Student: What is the target, and where does the binder sit on it?

Tutor: It is a pentapeptide repeat-containing protein from Azospirillum, possibly a single domain of it. The site is a stretch of loops where tryptophans lie among polar and charged residues. All structures and outcomes here come from computation, not experiment.

Student: The target sequence is: MSESFRSPDGHQAAPAERRRPSDEALDAVLAAHRLWLESVGREGRQADLRHADLSGRSLWRANLRRARFDGCDLRGADLDHADASGANFDGACLEWASLWNARLGKARLCQADLRNANLDHADLSGANLSEADCTEASLWGARLHGADLRTATGLIGDQLANALGDPDTRLPDRREA

The starting design, a 73-residue minibinder, is: MSLEELEELSKMTDEEVKGKSIEELEKALEVAKYLLKKYPELDKIGLPNPGSPDAKGVSSWIWYLKKVLHEKQ

Folding the sequences together gives this model.
Amino acid sequence: MSESFRSPDGHQAAPAERRRPSDEALDAVLAAHRLWLESVGREGRQADLRHADLSGRSLWRANLRRARFDGCDLRGADLDHADASGANFDGACLEWASLWNARLGKARLCQADLRNANLDHADLSGANLSEADCTEASLWGARLHGADLRTATGLIGDQLANALGDPDTRLPDRREA
Amino acid sequence: MSLEELEELSKMTDEEVKGKSIEELEKALEVAKYLLKKYPELDKIGLPNPGSPDAKGVSSWIWYLKKVLHEKQ
């Protein structure tokens, strides 16, 4: 089964707008992705949800390891407990998304919009948050071991004080006064 | 508001919580923030959370209330 967000032929009119898969299409993408992971690439297809409109959708407990979400609209989406280790969210909009208790180890979140996202208890170990906008994001109990936050914006002491880090966590140079 | 009031709120449906006035929700938010700061261990105790199949700690209740307030404004 084709796991592309696009039709089995892979062609649609040039998108002027984001595409919003049906529930059935999204389920098919995730099922093929699971096969792709389990077969080490021999069966199924890596989830490719780049630039999709997944706003408000439930990805609760989904297996999203190494999935492609580049430029995806995930505003208000539910990714609680999802395993998105190694997934690519570069440029994705995750404003008001919930990633509570999600695994995001080594995920790419470069230039992601995380404003008001719930990242409480998320595992962001080794994640790359360069240029991410973390304004009002909640990080209570989040694991930031080895994460790269040097150019992330919107982080203040209260957000970071309740997160867990280590000497390899790369924090912004200074909070702006 | 007290811990009892937060527990009562946690038993409501998502629609019931969204039906509360902005003032009531702002008070609930401030109480939840106070409780988590004073008793961080409350984040290890799962409470029902409207709109979620998961029982979650107080930090996620704070997030949920902020979201509801945002949507009402």

How do they meet?

Tutor: A binder loop carrying P53, D54 and K56 faces the target's W60, R61, D80, H81 and W100. On the binder's helix 5, S59 and S60 form hydrogen bonds, while W63, K66, K67 and H70 gather around the target's W96. The binder's L36 and D43 rest against the target's W140.

Student: We compare each round with the template, the best design so far. Does the binder replacement I22T sacrifice binding strength?

Tutor: No, predicted strength is preserved. Position 22 lies in the binder's helix 3, where neither isoleucine nor the smaller, polar threonine makes lasting contact with the target. The template keeps I22.

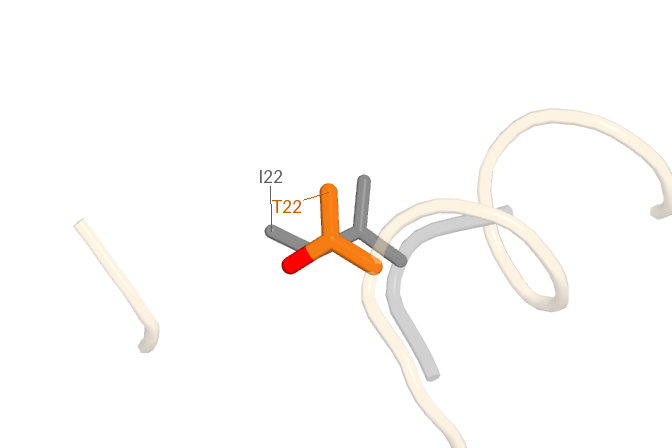
I22T is shown with the old side chain gray and the new one orange; target residues, otherwise blue, are too distant to be drawn. Dashes in these pictures mark polar contacts in a single prediction; the text follows the consensus of the predictions, so the two can differ.

Student: Is P53V a gain or a loss for binding?

Tutor: Seemingly neither; the prediction is a wash. Proline and valine both lean on the target's W60 from the binder's loop, so either small nonpolar side chain appears adequate there. The template stays.

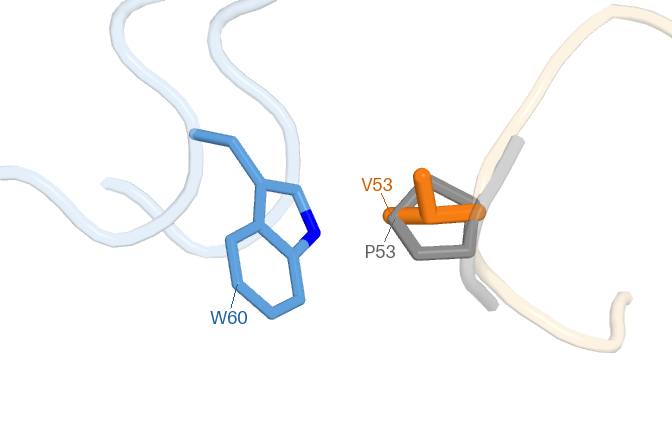
P53V is shown with the target's W60.

Student: Do D43E and D54E together damage the interface?

Tutor: No, binding is expected to hold. In helix 4, the binder's E43 keeps the hydrogen bond to the target's H121 and the contact with W140, but approaches the negative D120. In the loop, E54 still meets the target's H81 and W100, yet loses W60 and the salt bridge to R61. The binder's S60 also loses its hydrogen bond to the target's N118. The effects could be small or could cancel, and neither replacement is kept.

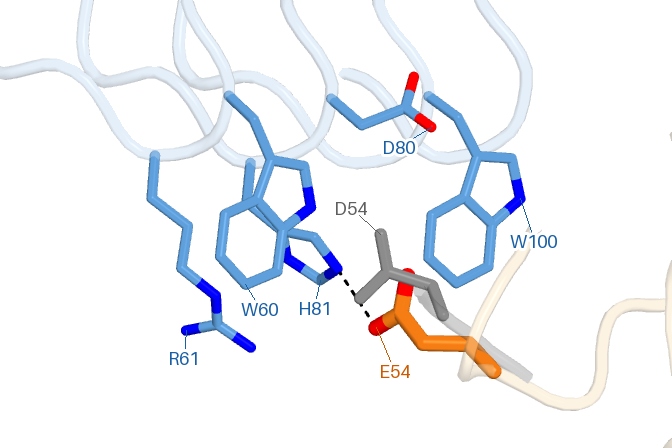
D54E is shown with the target's W60, R61, D80, H81 and W100.

Student: Is K56E with S60G an improvement over the template?

Tutor: No, it is a predicted step backward. The binder's K56 forms a salt bridge with the target's D80 and lies against W100, whereas glutamate loses the bridge and only grazes the ring. Glycine lacks the hydroxyl of the binder's S60, and the hydrogen bonds to the target's W100 and N118 disappear. New contacts, including a hydrogen bond from the binder's S52 to the target's D80, apparently cannot compensate. Either replacement could be responsible, and both are dropped.

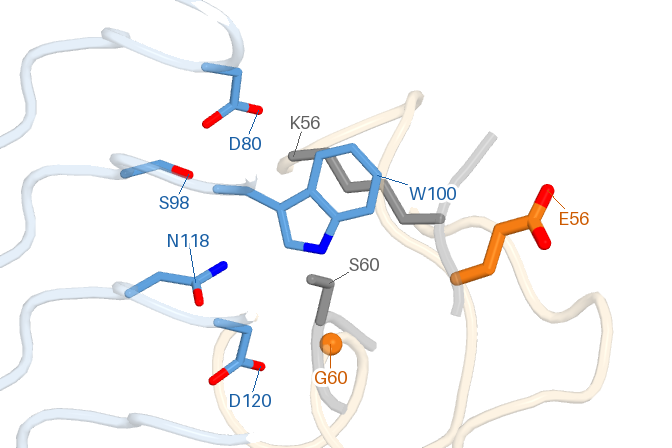
S60G and K56E are shown with the target's D80, S98, W100, N118 and D120.

Student: What do D43E and P53K do to binding?

Tutor: They strengthen predicted binding, and both enter the template. The binder's E43 keeps its hydrogen bond to the target's H121 and its contact with W140, and now also presses against H121, perhaps thanks to its extra methylene. K53 rests on the target's W60 as proline does. This round cannot divide the credit between them.

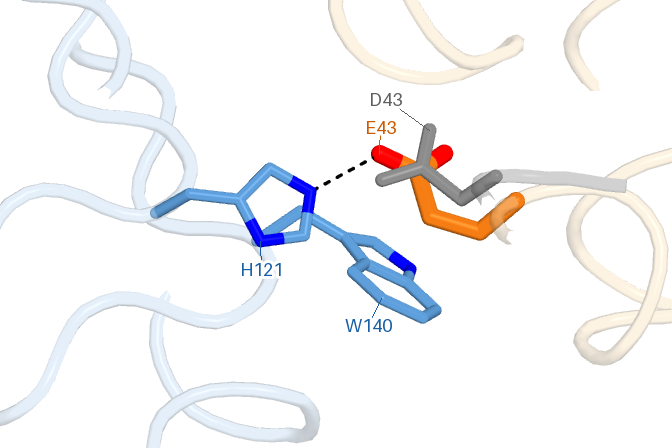
D43E is shown with the target's H121 and W140.

Student: How does L36W with W63L stack up against the template?

Tutor: Far behind it in predicted binding. In the template, L36 in helix 3 touches the target's W140, while W63 fits against the target's W96, S98 and N118 and hydrogen-bonds to the backbone of N116. The variant cannot be placed reliably, so its contacts are unknown. Leucine lacks tryptophan's broad ring and hydrogen-bond donor, and a tryptophan at 36 might crowd the interface, but either explanation is an inference. The template stays.

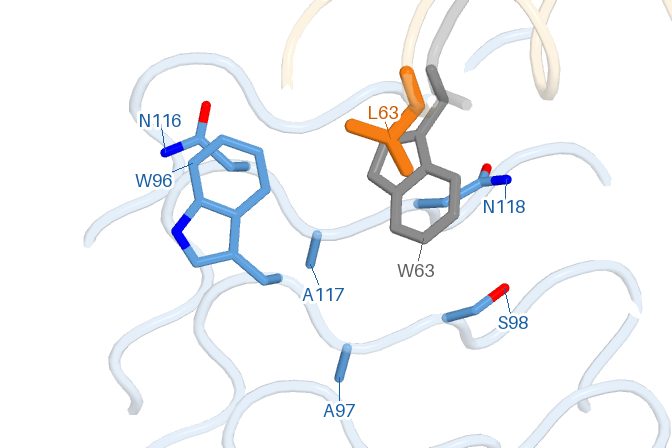
W63L is shown with the target's W96, A97, S98, N116, A117 and N118.

Student: Does D54F sacrifice binding strength?

Tutor: No, predicted strength improves, and F54 joins the template. The binder's D54 hydrogen-bonds to the target's W60 and H81 but sits near the similarly charged D80. Phenylalanine gives up those bonds and nestles among the target's W60, R61, D80, H81 and W100, while the binder's S52 gains a hydrogen bond to D80. Broader packing and relief of repulsion probably outweigh the loss.

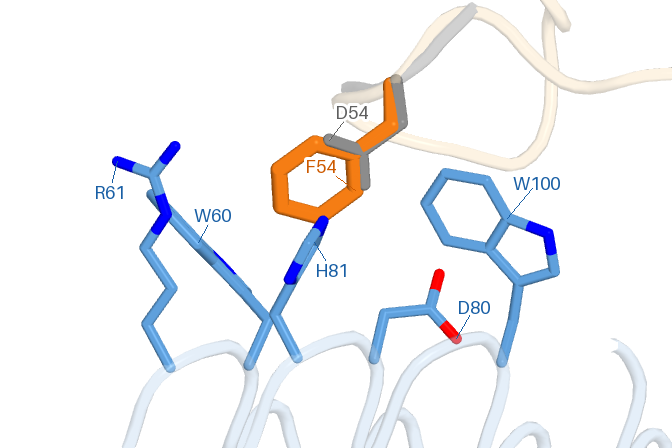
D54F is shown with the target's W60, R61, D80, H81 and W100.

Student: Is F54Q a gain or a loss, in your view?

Tutor: A large loss, as modelled. Glutamine hydrogen-bonds to the target's H81 and touches W100, but lacks phenylalanine's contacts with W60, R61 and D80. The binder's E43 also stops pressing on the target's H121, and the binder's S60 loses a hydrogen bond to the target's D120. Being uncharged is apparently not enough at 54, and the template keeps F54.

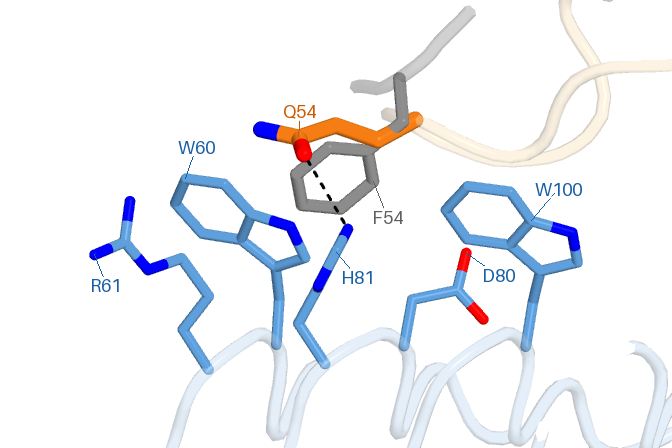
F54Q is shown with the target's W60, R61, D80, H81 and W100.

Student: Does K67W damage the interface?

Tutor: Yes, binding is predicted to suffer badly. The binder's K67 lies against the target's W96, and the variant has no dependable docked arrangement to inspect. Lysine's flexible chain and positive charge suit an aromatic face, and a bulky, rigid ring may not fit the same space. K67 stays.

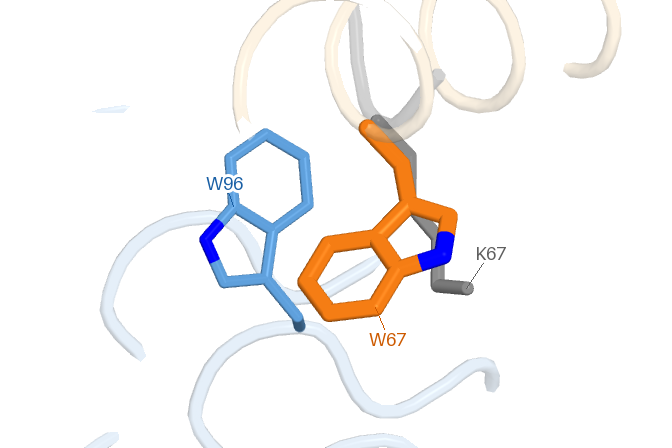
K67W is shown with the target's W96, with the variant laid onto the earlier design's pose.

Student: Is S59N an improvement over the template?

Tutor: No, it is a long step backward in predicted binding. The binder's S59 hydrogen-bonds to the target's D120 and touches W140. Asparagine keeps both and adds a hydrogen bond to the target's S138, so the contacts do not explain the loss. The template keeps serine.

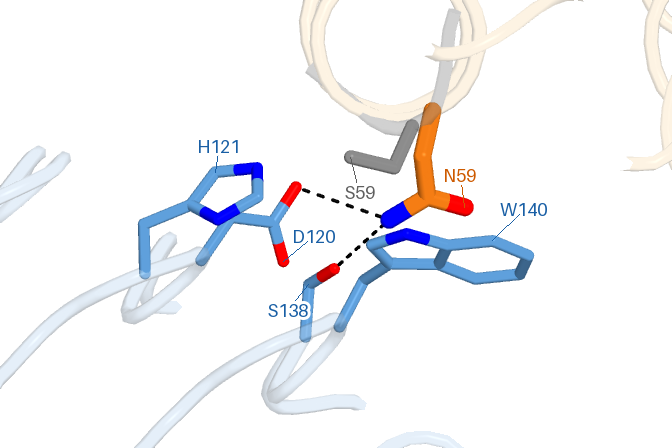
S59N is shown with the target's D120, H121, S138 and W140.

Student: What do F54S and K67I do to binding?

Tutor: They greatly weaken predicted binding, and neither is kept. The variant's position on the target is uncertain. Serine is probably too small to replace F54 among the target's W60, H81 and W100, and branched, uncharged isoleucine may suit the target's W96 less well than lysine. Their separate effects are unknown.

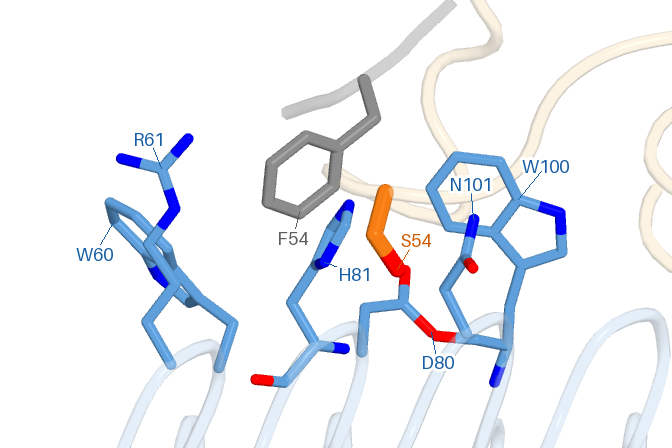
F54S is shown with the target's W60, R61, D80, H81, W100 and N101, with the variant laid onto the earlier design's pose.

Student: How does L36A with F54L stack up against the template?

Tutor: Far behind it, by prediction. The binder's A36 no longer holds contact with the target's W140. L54 still meets the target's H81 and W100, but not W60, R61 or D80. Both replacements shrink a nonpolar contact, so either or both may matter. The template stays.

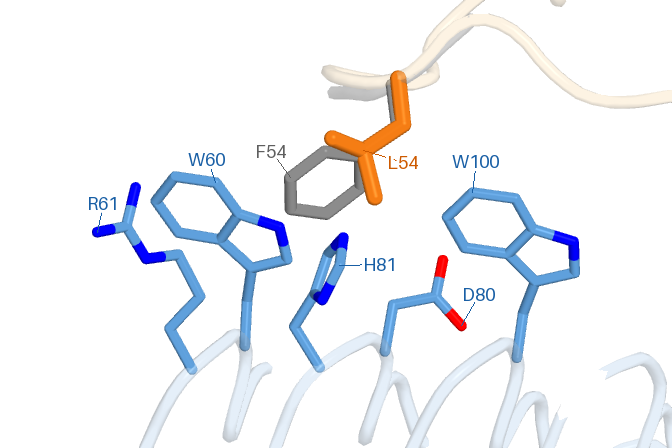
F54L is shown with the target's W60, R61, D80, H81 and W100.

Student: Do F54D and V58I sacrifice binding strength?

Tutor: No, computed strength improves, and both enter the template. The binder's D54 recovers hydrogen bonds to the target's W60 and H81, though it again sits near D80, and the binder's S52 loses its bond to that residue. Neither valine nor isoleucine at 58, in helix 5, steadily touches the target. Yet only V58I separates this design from the earlier D54 template that F54 surpasses, so it appears to supply the gain. It may steady the binder's own packing, but the contacts cannot show that.

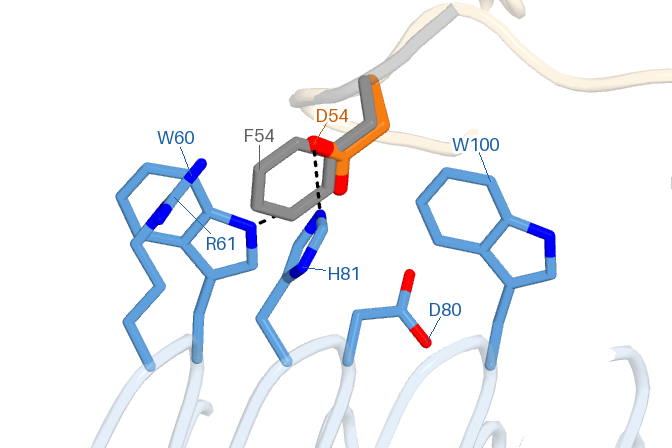
F54D is shown with the target's W60, R61, D80, H81 and W100.

Student: Is S60N with K66I a gain or a loss?

Tutor: A large predicted loss, with the binder sitting differently on the target. The binder's S60 hydrogen-bonds to the target's W100, N118 and D120, whereas N60 finds no regular partner. Position 66 leaves the target's W96 for P167 and L171. Asparagine may be too large for serine's polar niche, but either replacement could drive the shift. Both are dropped.

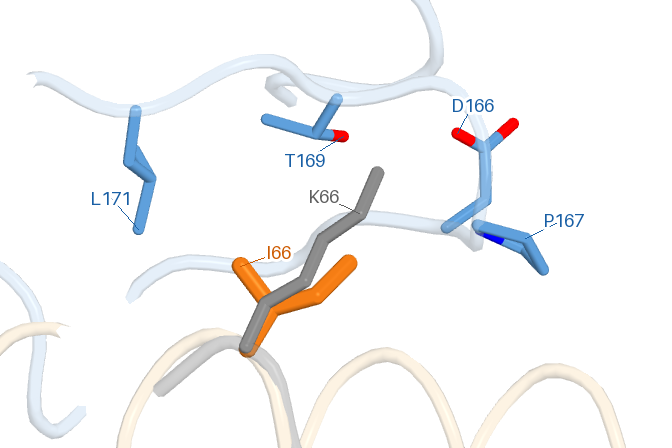
K66I is shown with the target's D166, P167, T169 and L171, with the old binder laid onto the new pose.

Student: Do E43D and K66E damage the interface?

Tutor: Yes, binding is expected to suffer greatly. The binder's D43 still hydrogen-bonds to the target's H121 and touches W140, but E66 only brushes the target's W96, where K66 rests. A carboxylate plausibly suits that electron-rich ring less well than lysine, though shortening residue 43 may contribute too. The template stays.

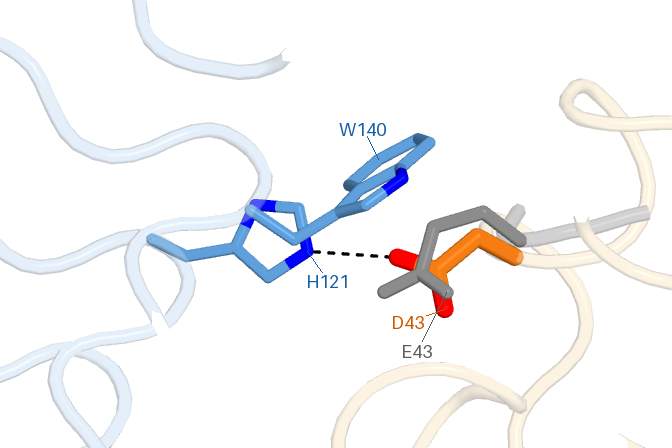
E43D is shown with the target's H121 and W140.

Student: Is I22T with K53P an improvement over the template?

Tutor: No, predicted binding is on par, and the template stays. The binder's position 22 still has no lasting target contact, and proline meets the target's W60 as lysine does. This hints that E43 matters more than K53 in their joint gain, although D43E is never tried alone.

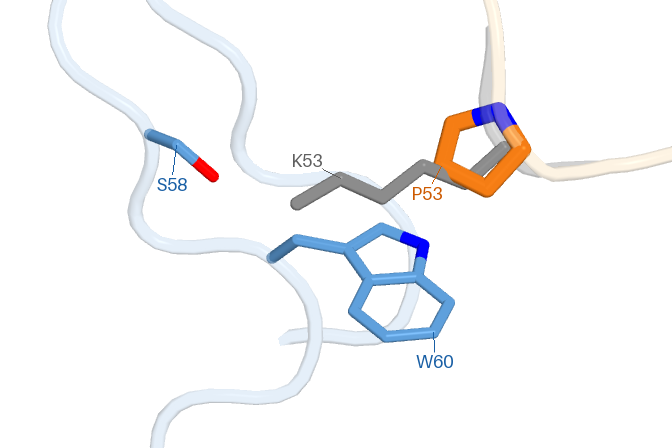
K53P is shown with the target's S58 and W60.

Student: Which design is best overall?

Tutor: The one carrying D43E, P53K and V58I, with a confidently modelled interface and far better predicted binding than the start. Its sequence is: MSLEELEELSKMTDEEVKGKSIEELEKALEVAKYLLKKYPELEKIGLPNPGSKDAKGISSWIWYLKKVLHEKQ

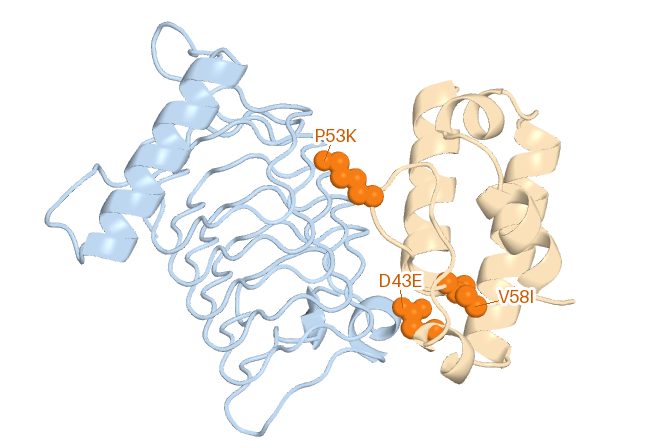
The final complex is shown with the target pale blue, the binder pale orange and the side chains that differ from the start as orange spheres.

Student: What does this target want from a binder?

Tutor: The predictions favor covering its tryptophans while hydrogen-bonding to the polar residues between them. On binder helix 5, that means W63 and lysines at 66 and 67 around the target's W96, with small serines at 59 and 60 beside the target's D120. They also favor leucine at 36 and glutamate at 43 against the target's W140, and lysine at 56 by the target's D80. Of these, only 59 and 67 are changed alone, so the rest are less certain.

Binder position 54 does well with phenylalanine's broad packing or aspartate's hydrogen bonds, 53 accepts proline, valine or lysine, and 58 appears to prefer isoleucine. The predictions argue against glutamine at 54, asparagine at 59 and tryptophan at 67. More tentatively, they disfavor negative charge at 56 or 66 and giving up the binder's S60 or W63.